Side-chain substitutions in a minibinder against a Paenibacillus protein

The target is a Paenibacillus protein annotated as containing a butirosin biosynthesis protein H N-terminal domain. Its site is largely helical, with exposed leucine and isoleucine among charged and polar side chains, and strands and a loop alongside.

The target sequence, possibly one domain of the protein: MTKKMLPVTIPIVVGYKRYSHFLAVMSNDEKSQAWILNHFIQLYTDKPFDKDIHWLSFYLGEPLIWRHNNNPWIYTQEIELSLINQLTPLDEFIISCIDNNQYVYINCDYFYVPYSNFYGKANRRSQLLITGYDLEKNEFTLMDYFNAQYMAVTISIPALVHAAKQGIYGQVLNRSKIVVIELNQVEHYEFNFSLASKLLKDYLYARNSYERMPLFTKPREQASYGIDVYTDLQHFLDRIEQQSTAHSSLPFHILYEHKKCMRLLFDYLSKTGRIKPSAALADEFALLVDKTLVLRNLYLKLEISEDLLLIGKMKQCVETIKALEISALEKLIGFIDDAGSINLKQETLDEASSVHS

The starting minibinder: MTNKEKYEKLKSFVEKLKPLDFGEENDVVDLFLKKLEKIEKNGEIESDSGKLDRVISLLLQFIKDYYEDFQKKLNKLAKEWKFVEKEEE

Folding the sequences together gives this model.
């Protein structure tokens, strides 16, 4: 076999490689979206004080996504790169994985990755997802970020092998594992309505969700959660205005992705009969999606124009989004609580109906 | 791709966006054109290629949630941008 390409689907969330690569595999099964909407609810920030990293993310741990017991679509095998290198050439191992319908998640030094902004300029460890090969071109096909867009790219086989091995033999901390990923067939996913409700309440009341997802190693004691992330976003905008931090669009992309997830979650709960339909509430979540896109675009305008006067408009937009979201979530939680009572009544009526049939 | 070729292709792409409707964001296209004109006027096409790299990065981030056919065209340009064969300097 001289060429093989495994399928991927761009998922609804692509903000961080630690989940986007796995979601690209599992999104090949459209049923997996229900699992994503069930778990991608809580947001958190580390305290907004690290000048080099502005961490706004979905509150998730790798064990939640990577382990089959928690994610029925994904089966993974973690293998030390040093062990593979003792047994077989790395490129041959990767090709064998692809031939067996297995995707390869691998750390590389992006100093040696030709499509990277770090190529020949700076050492940067990051992760890519190998999805195929073409031996006639001597290339791997992979998924990665290219200028903030998650997309398919190619790399020569020798370049990939070289970049991967630099993590073992360089001065970088050795966390050089390969993750072999398989997509499982899943017949049915039982949406956890209680989990979704608890995560939404945690988000609205700015609570730590550690107890909802016990696979986390420990709670993040210095983080902000849920609605409180907007305070940290205001602090980030202050630091940009003061020119005391690096620019980053990523928090605004994550916020936009979150509102898209919340709109889809509302739609899912409504279509499945878990909450009553409401065009007004649907419009409120659609408005939040629109407002967060406007905010993302305001940040892009700030970067292209260098007009610091836009920061005031962005701060106002953040406060508007926060207020609108509090109102929408209070209503959604109310619908979920009412649906708990309605579901008990419907189960009783359905039992009575089946007796009459 | 030379820096001049990068500039001309990027400007041509942005100009094709002008008749499209981005709602409240229609001024974004003018901001991109204004930035490109400033880069040319300041003589920075050859002397500061990082500015063109930043412009295409921001444009990729903007267009990804809009017209799919334009997103695909820009992705193709971006791939050519990053994979121009380098000769020894």
């Amino acid at each position: 076999m001289t060429k093989k390409m495994l399928p991927v689907t761009i998922p609804i969330v692509v903000g961080y490689k630690r989940y986007s690569h796995f979601l690209a595999v599992m999104s090949n099964d459209e049923k997996s979206q229900a699992w994503i909407l069930n778990h991608f609810i809580q947001l958190y920030t580390d305290k907004p004080f690290d000048k080099d990293i502005h961490w706004l993310s979905f509150y998730l741990g790798e064990p939640l996504i990577w382990r089959h017991n928690n994610n029925p679509w994904i089966y993974t095998q973690e293998i030390e790169l040093s062990l593979i290198n003792q047994l077989t050439p790395l490129d041959e191992f990767i090709i064998s994985c692809i031939d067996n319908n297995q995707y390869v998640y691998i750390n590389c030094d992006y100093f040696y990755v030709p499509y990277s902004n770090f190529y020949g300029k700076a050492n940067r460890r990051s992760q890519l997802l190998i999805t195929g090969y073409d031996l006639e071109k001597n290339e791997f096909t992979l998924m990665d970020y290219f200028n903030a867009q998650y997309m398919a790219v190619t790399i020569s086989i020798p370049a990939l092998v070289h970049a991967a091995k630099q993590g073992i033999y360089g001065q970088v901390l050795n966390r050089s594992k390969i993750v072999v990923i398989e997509l499982n067939q899943v017949e049915h996913y039982e949406f956890n309505f209680s989990l979704a409700s608890k995560l939404l309440k945690d988000y609205l009341y700015a609570r730590n969700s550690y107890e909802r997802m016990p696979l986390f190693t420990k709670p993040r004691e210095q983080a902000s959660y849920g609605i409180d992330v907007y305070t940290d976003l205001q602090h980030f905008l202050d630091r940009i205005e003061q020119q005391s931090t690096a620019h980053s669009s990523l928090p605004f992309h994550i916020l936009y992705e979150h509102k898209k997830c919340m709109r889809l979650l509302f739609d899912y709960l409504s279509k499945t009969g878990r909450i009553k339909p409401s065009a007004a509430l649907a419009d409120e979540f659609a408005l939040l999606v629109d407002k967060t896109l406007v905010l993302r675009n305001l940040y892009l305008k700030l970067e292209i124009s260098e007009d610091l006067l836009l920061i005031g408009k962005m701060k106002q937009c953040v406060e508007t989004i926060k207020a609108l979201e509090i109102s929408a979530l209070e209503k959604l939680i109310g619908f979920i609580d009412d649906a708990g009572s309605i579901n008990l009544k419907q189960e009783t009526l359905d039992e009575a109906s089946s007796v009459h049939s | 791709m030379t820096n001049k070729e990068k500039y001309e292709k990027l400007k041509s792409f942005v100009e094709k966006l002008k008749p499209l409707d981005f709602g409240e964001e229609n001024d974004v296209v003018d901001l991109f054109l204004k930035k490109l004109e400033k880069i040319e006027k300041n003589g920075e096409i050859e002397s500061d290629s990082g500015k063109l790299d930043r412009v295409i990065s921001l444009l990729l981030q903007f267009i990804k949630d809009y017209y799919e056919d334009f997103q695909k065209k820009l992705n193709k340009l971006a791939k050519e941008w990053k994979f121009v064969e380098k000769e020894e300097e």

The binder has 89 residues, so every higher number below belongs to the target. Binder helices 2 and 3 meet the target helix carrying Arg296, Asn297, Leu300, Lys301 and Ile304, while helix 4 lies against Phe146 and Met151. All structures and outcomes here are computed predictions, plausible but never checked by experiment.

The first mutant combines Lys64Ile, Asn75Asp and Lys79Glu. Lys64 rests on target Gln149, near the like-charged Arg296; the other two touch Met151, and Lys79 also hydrogen-bonds to the backbone of Ala152. The set is predicted to be very harmful relative to the start. The binder can no longer be placed reliably, so any relief of repulsion seems outweighed, perhaps by putting two acids beside a methionine.

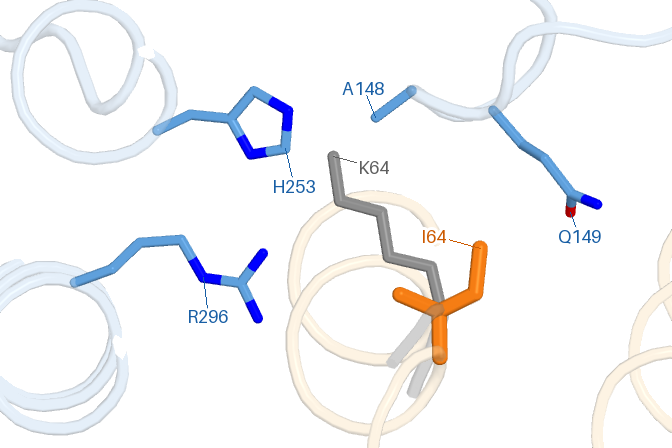
Lys64Ile, with the old side chain gray, the new one orange, and target Gln149, His253 and Arg296 blue. Here and below, any dashes link polar atoms that lie close in one sampled model; a bond that most other predictions lack is treated as absent in the text.

Next come Leu31Arg, Gln61His and Asp65Tyr. Leu31 lies against target Lys301 and Ile304, Gln61 hydrogen-bonds to Ser249 and His253, and Asp65 forms a salt bridge with Arg296. This mutant is computed to be strongly unfavorable, with no trustworthy binding mode. It probably disrupts the polar network while charging a hydrophobic contact, though the effects cannot be separated.

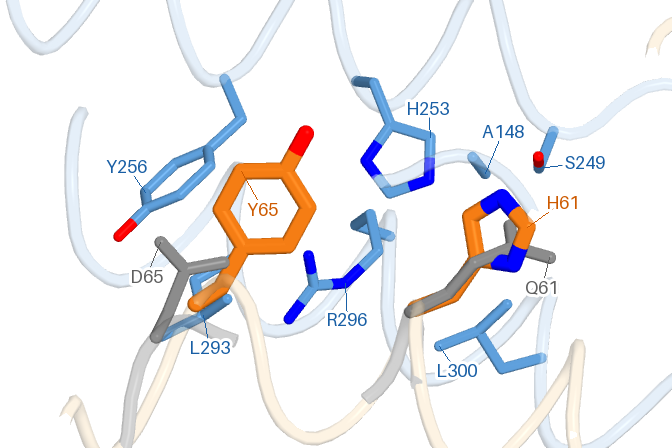
Gln61His and Asp65Tyr overlaid on the earlier pose, near target Ser249, His253 and Arg296.

Lys79Asp and Lys82Thr alter helix 4, where Lys79 meets target Met151 and Ala152, and Lys82 touches Tyr115 and Phe146 and hydrogen-bonds to Asn117. The pair is predicted to be very harmful. Asp79 now touches Phe146 and Thr82 has no lasting partner, suggesting that the shorter side chains cannot span the same gaps.

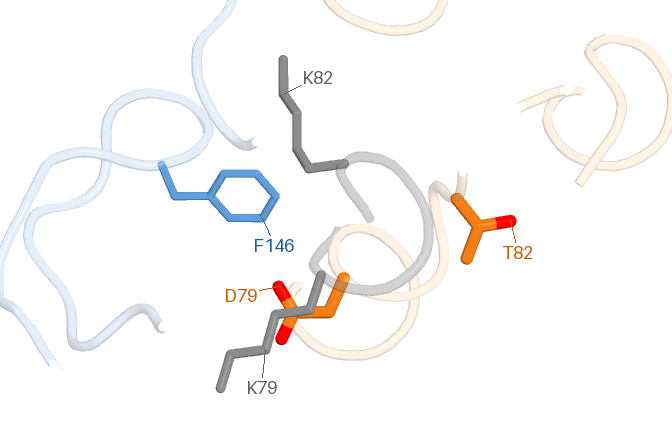
Lys82Thr and Lys79Asp beside target Phe146, with the old binder overlaid on the new pose.

Phe32Met and Asp65Glu replace a ring on target Ile304 and the acid that meets Tyr256 and Arg296. Together they are computed to be highly unfavorable. Met32 still reaches Ile304 and binder Phe62 gains Leu300, but Glu65 keeps only Tyr256. An extra methylene may misplace the carboxylate for the salt bridge, though losing the ring could also matter.

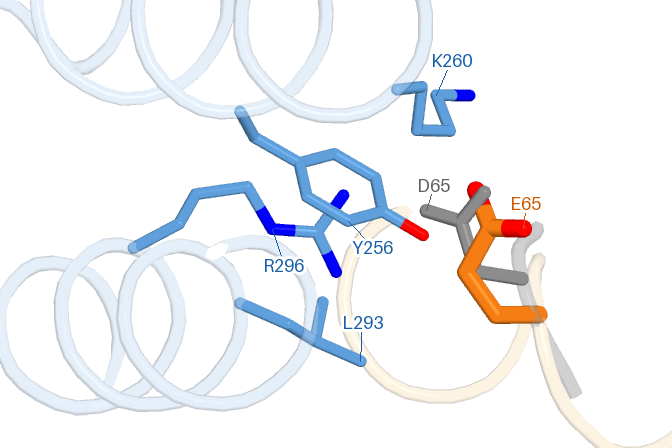
Asp65Glu among target Tyr256, Lys260, Leu293 and Arg296.

Leu31Ala, Leu60Pro and Ala78Asp span three helices. Leu31 covers target Lys301 and Ile304, Leu60 touches Asn147, and Ala78 touches Phe146. The combination is predicted to be severely harmful and leaves the docking uncertain. Proline likely distorts helix 3, while the other substitutions give up nonpolar packing.

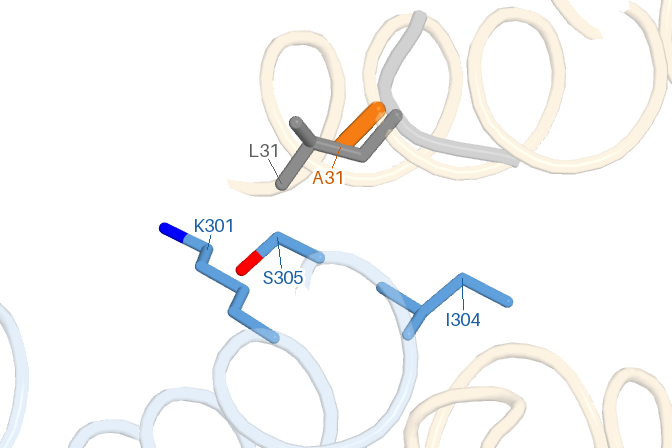
Leu31Ala overlaid on the earlier pose, facing target Lys301, Ile304 and Ser305.

Another mutant carries Lys35Ile, Phe62Trp and Lys82Thr. Lys35 touches target Ile304 and pairs with Glu306, Phe62 sits on Asn297, and Lys82 reaches Tyr115, Asn117 and Phe146. It is computed to be very unfavorable, and no convincing complex emerges. Tryptophan may be too bulky here, and the Glu306 salt bridge is no longer possible.

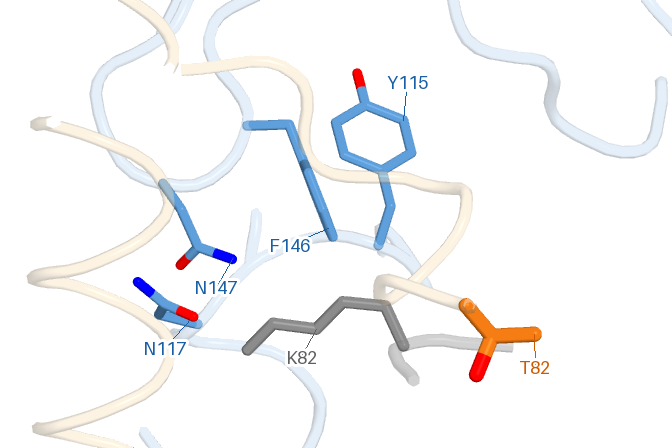
Lys82Thr overlaid on the earlier pose, near target Tyr115, Asn117 and Phe146.

Val28Leu and Arg54His change a valine touching target Lys301 and an arginine salt-bridged to Glu303. These are predicted to be helpful, and both pass into the running best. Leu28 reaches Leu300 as well as Lys301, His54 hydrogen-bonds to Glu303, and binder Leu31 picks up Ser305. The longer leucine plausibly fills spare space while histidine preserves a polar link, but neither is tested alone.

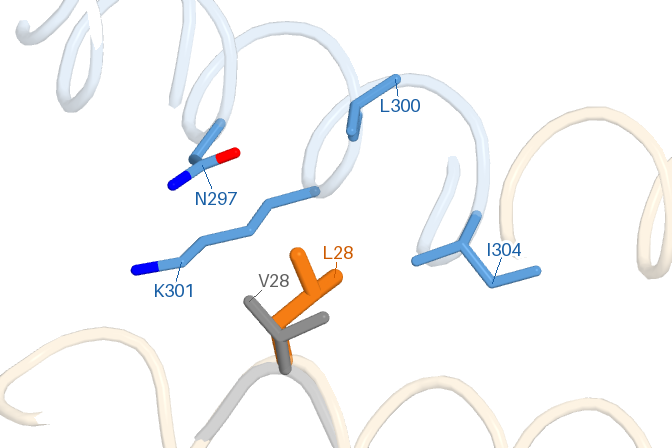
Val28Leu against target Asn297, Leu300, Lys301 and Ile304.

On that background come Phe32Leu, Phe62Ile and Lys82Asn. The rings rest on target Ile304 and Asn297 respectively, and Lys82 meets Asn117 and Phe146. Against the running best, the trio is computed to be strongly unfavorable. With no dependable pose to inspect, a reasonable guess is that the smaller aliphatic groups leave the interface underpacked.

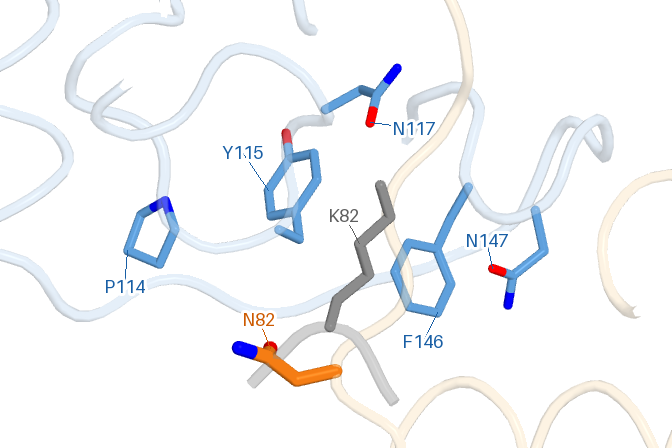
Lys82Asn near target Tyr115, Asn117 and Phe146.

Phe32Leu is then paired with Glu85Lys, changing the ring on target Ile304 and a glutamate without a steady target partner. The result is predicted to be very harmful. Leu32 keeps Ile304, binder Leu28 trades Leu300 for Ile304, and Leu31 loses Ile304 and Ser305, although Phe83 gains Tyr115. The ring may hold its neighbors in position, but the charge reversal could contribute.

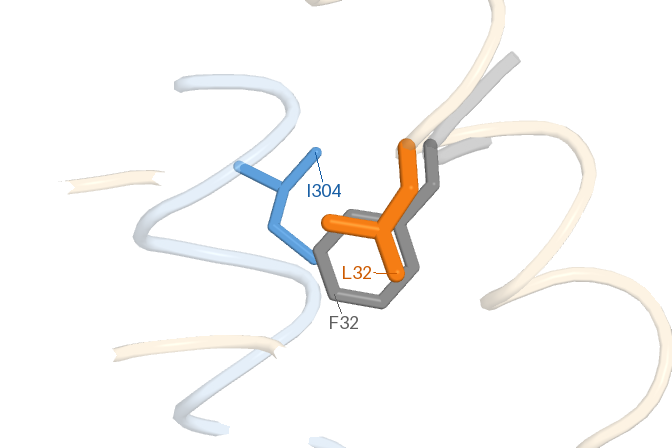
Phe32Leu beside target Ile304.

Glu25Tyr and Leu31Lys both border target Lys301. Glu25 forms a salt bridge with it and touches Asn297, while Leu31 contacts it along with Ile304 and Ser305. This pair is computed to be highly unfavorable, and the binder's placement becomes doubtful. Removing an acid and adding a lysine beside Lys301 probably creates repulsion.

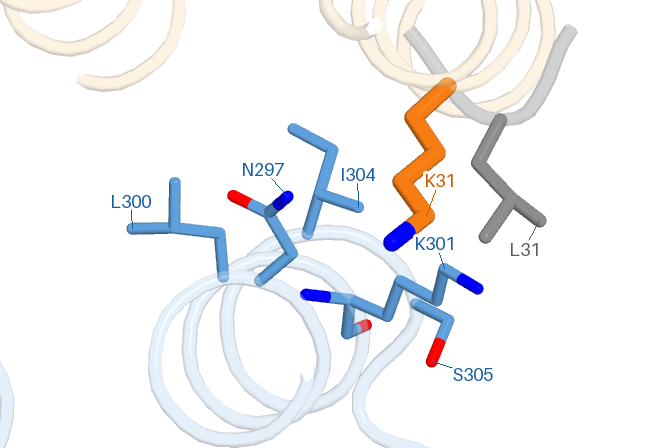
Leu31Lys overlaid on the earlier pose, near target Lys301, Ile304 and Ser305.

Glu25Ser comes with Lys86Met and Glu89Asn. Glu25 meets target Asn297 and Lys301 from a loop, Lys86 only grazes Pro114, and Glu89 has no persistent target contact. The set is computed to be favorable, and all three join the running best. Ser25 gives up the salt bridge and hydrogen-bonds to Asn297. Binder Glu24 gains Val294, Leu28 gains Asn297, and Phe62 adds a backbone hydrogen bond with Arg296, while Leu31 loses Ser305. A small serine may let the loop settle closer. Met86 and Asn89 make no steady contact, though they could act indirectly.

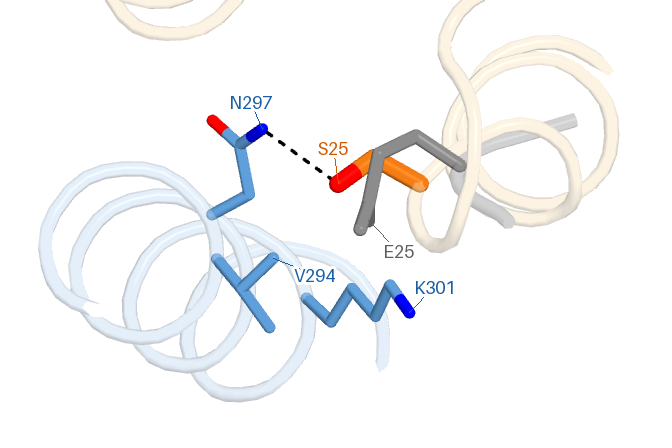
Glu25Ser with target Val294, Asn297 and Lys301.

Phe62Ile, Ala78Asn and Glu85Lys follow. Phe62 now engages target Arg296 and Asn297, Ala78 brushes Phe146, and Glu85 remains unpartnered. This mutant is predicted to be very harmful. Ile62 touches Leu300 instead, and Asn78 meets Phe146 and hydrogen-bonds to Asn147. Meanwhile binder Leu28 loses Leu300, Asp65 loses Leu293, and Asn75 loses its hydrogen bond to Gln149, suggesting a shift in how the binder sits.

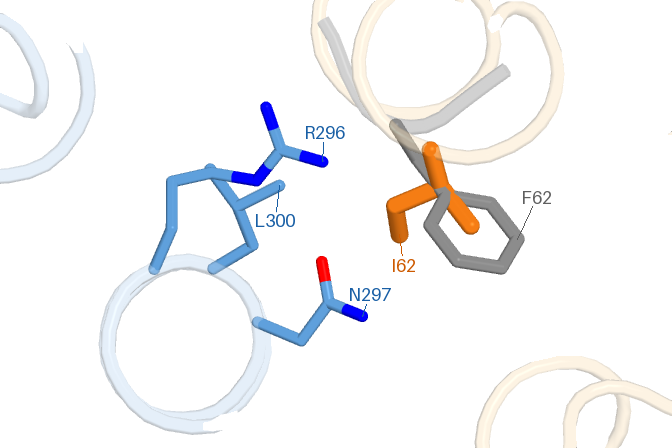
Phe62Ile beside target Arg296, Asn297 and Leu300.

Phe62Tyr and Lys82Tyr change that same ring on target Asn297 and a lysine that by now has no regular target contact. They are computed to be strongly unfavorable. Tyr62 touches Asn297 and Leu300, Tyr82 engages Phe146 and Asn147, and binder Phe83 gains Tyr115. However, the backbone bond to Arg296 disappears, as does Leu28's contact with Asn297. The contacts alone do not explain so large a drop.

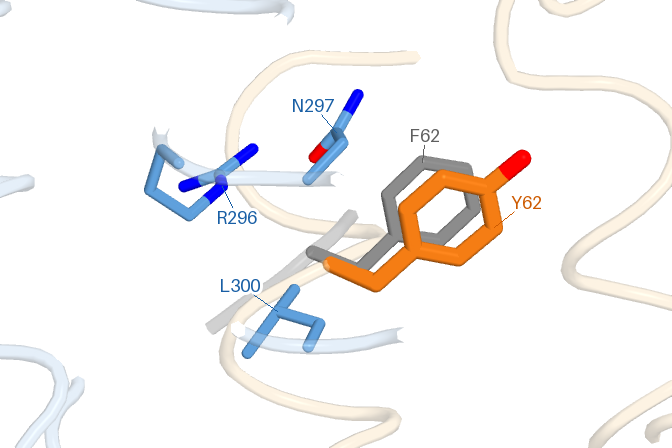
Phe62Tyr beside target Arg296, Asn297 and Leu300.

Glu40Tyr and Leu58Glu replace a glutamate with no stable target contact and a leucine lying on target Glu303 and Ile304. The pair is predicted to be severely harmful, with no reliable pose. The likelier cause is Glu58, which would put a charge against isoleucine and beside another acid.

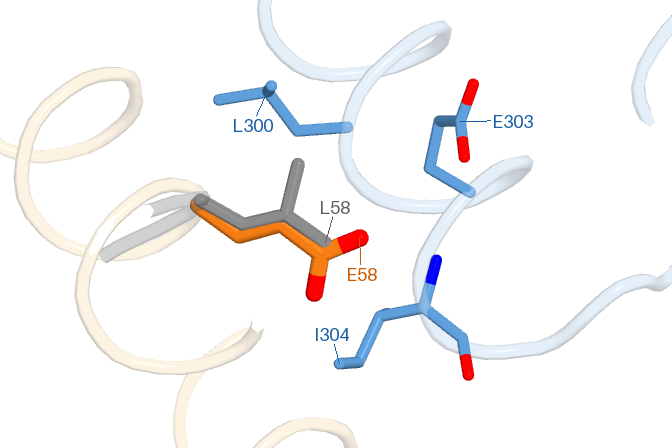
Leu58Glu overlaid on the earlier pose, near target Leu300, Glu303 and Ile304.

The best design overall carries Glu25Ser, Val28Leu, Arg54His, Lys86Met and Glu89Asn. It is computed to be far more favorable than the start, with a confidently modelled interface.

Its sequence: MTNKEKYEKLKSFVEKLKPLDFGESNDLVDLFLKKLEKIEKNGEIESDSGKLDHVISLLLQFIKDYYEDFQKKLNKLAKEWKFVEMEEN

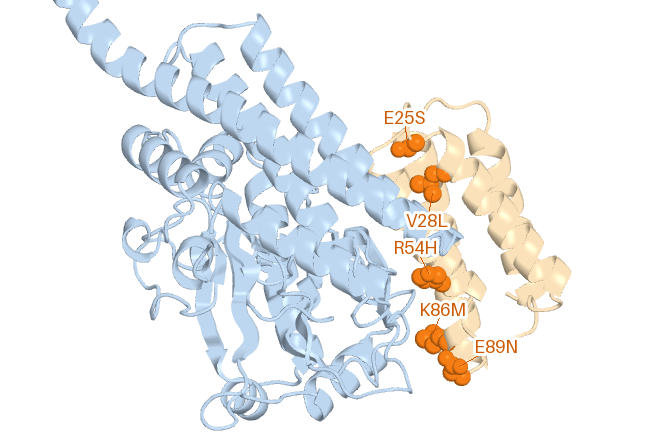
The final complex, with the target pale blue, the binder pale orange and the substituted side chains as orange spheres.

The predictions favor hydrophobic cover over target Leu300, Lys301 and Ile304, supplied by binder Leu28, Leu31, Phe32 and Leu58, with Phe62 on Asn297. Around this they favor polar groups of the right reach: Ser25 and Tyr66 for Asn297, Asp27 for Lys301, His54 for Glu303, Gln61 for Ser249 and His253, and Asp65 for Arg296. Helix 4 keeps a steady hold only through Asn75. Because substitutions always come in groups, individual preferences remain inferences, but the predictions argue against charge at 31 or 58, proline in helix 3, and replacing Phe32, Phe62 or Asp65, even with close chemical relatives.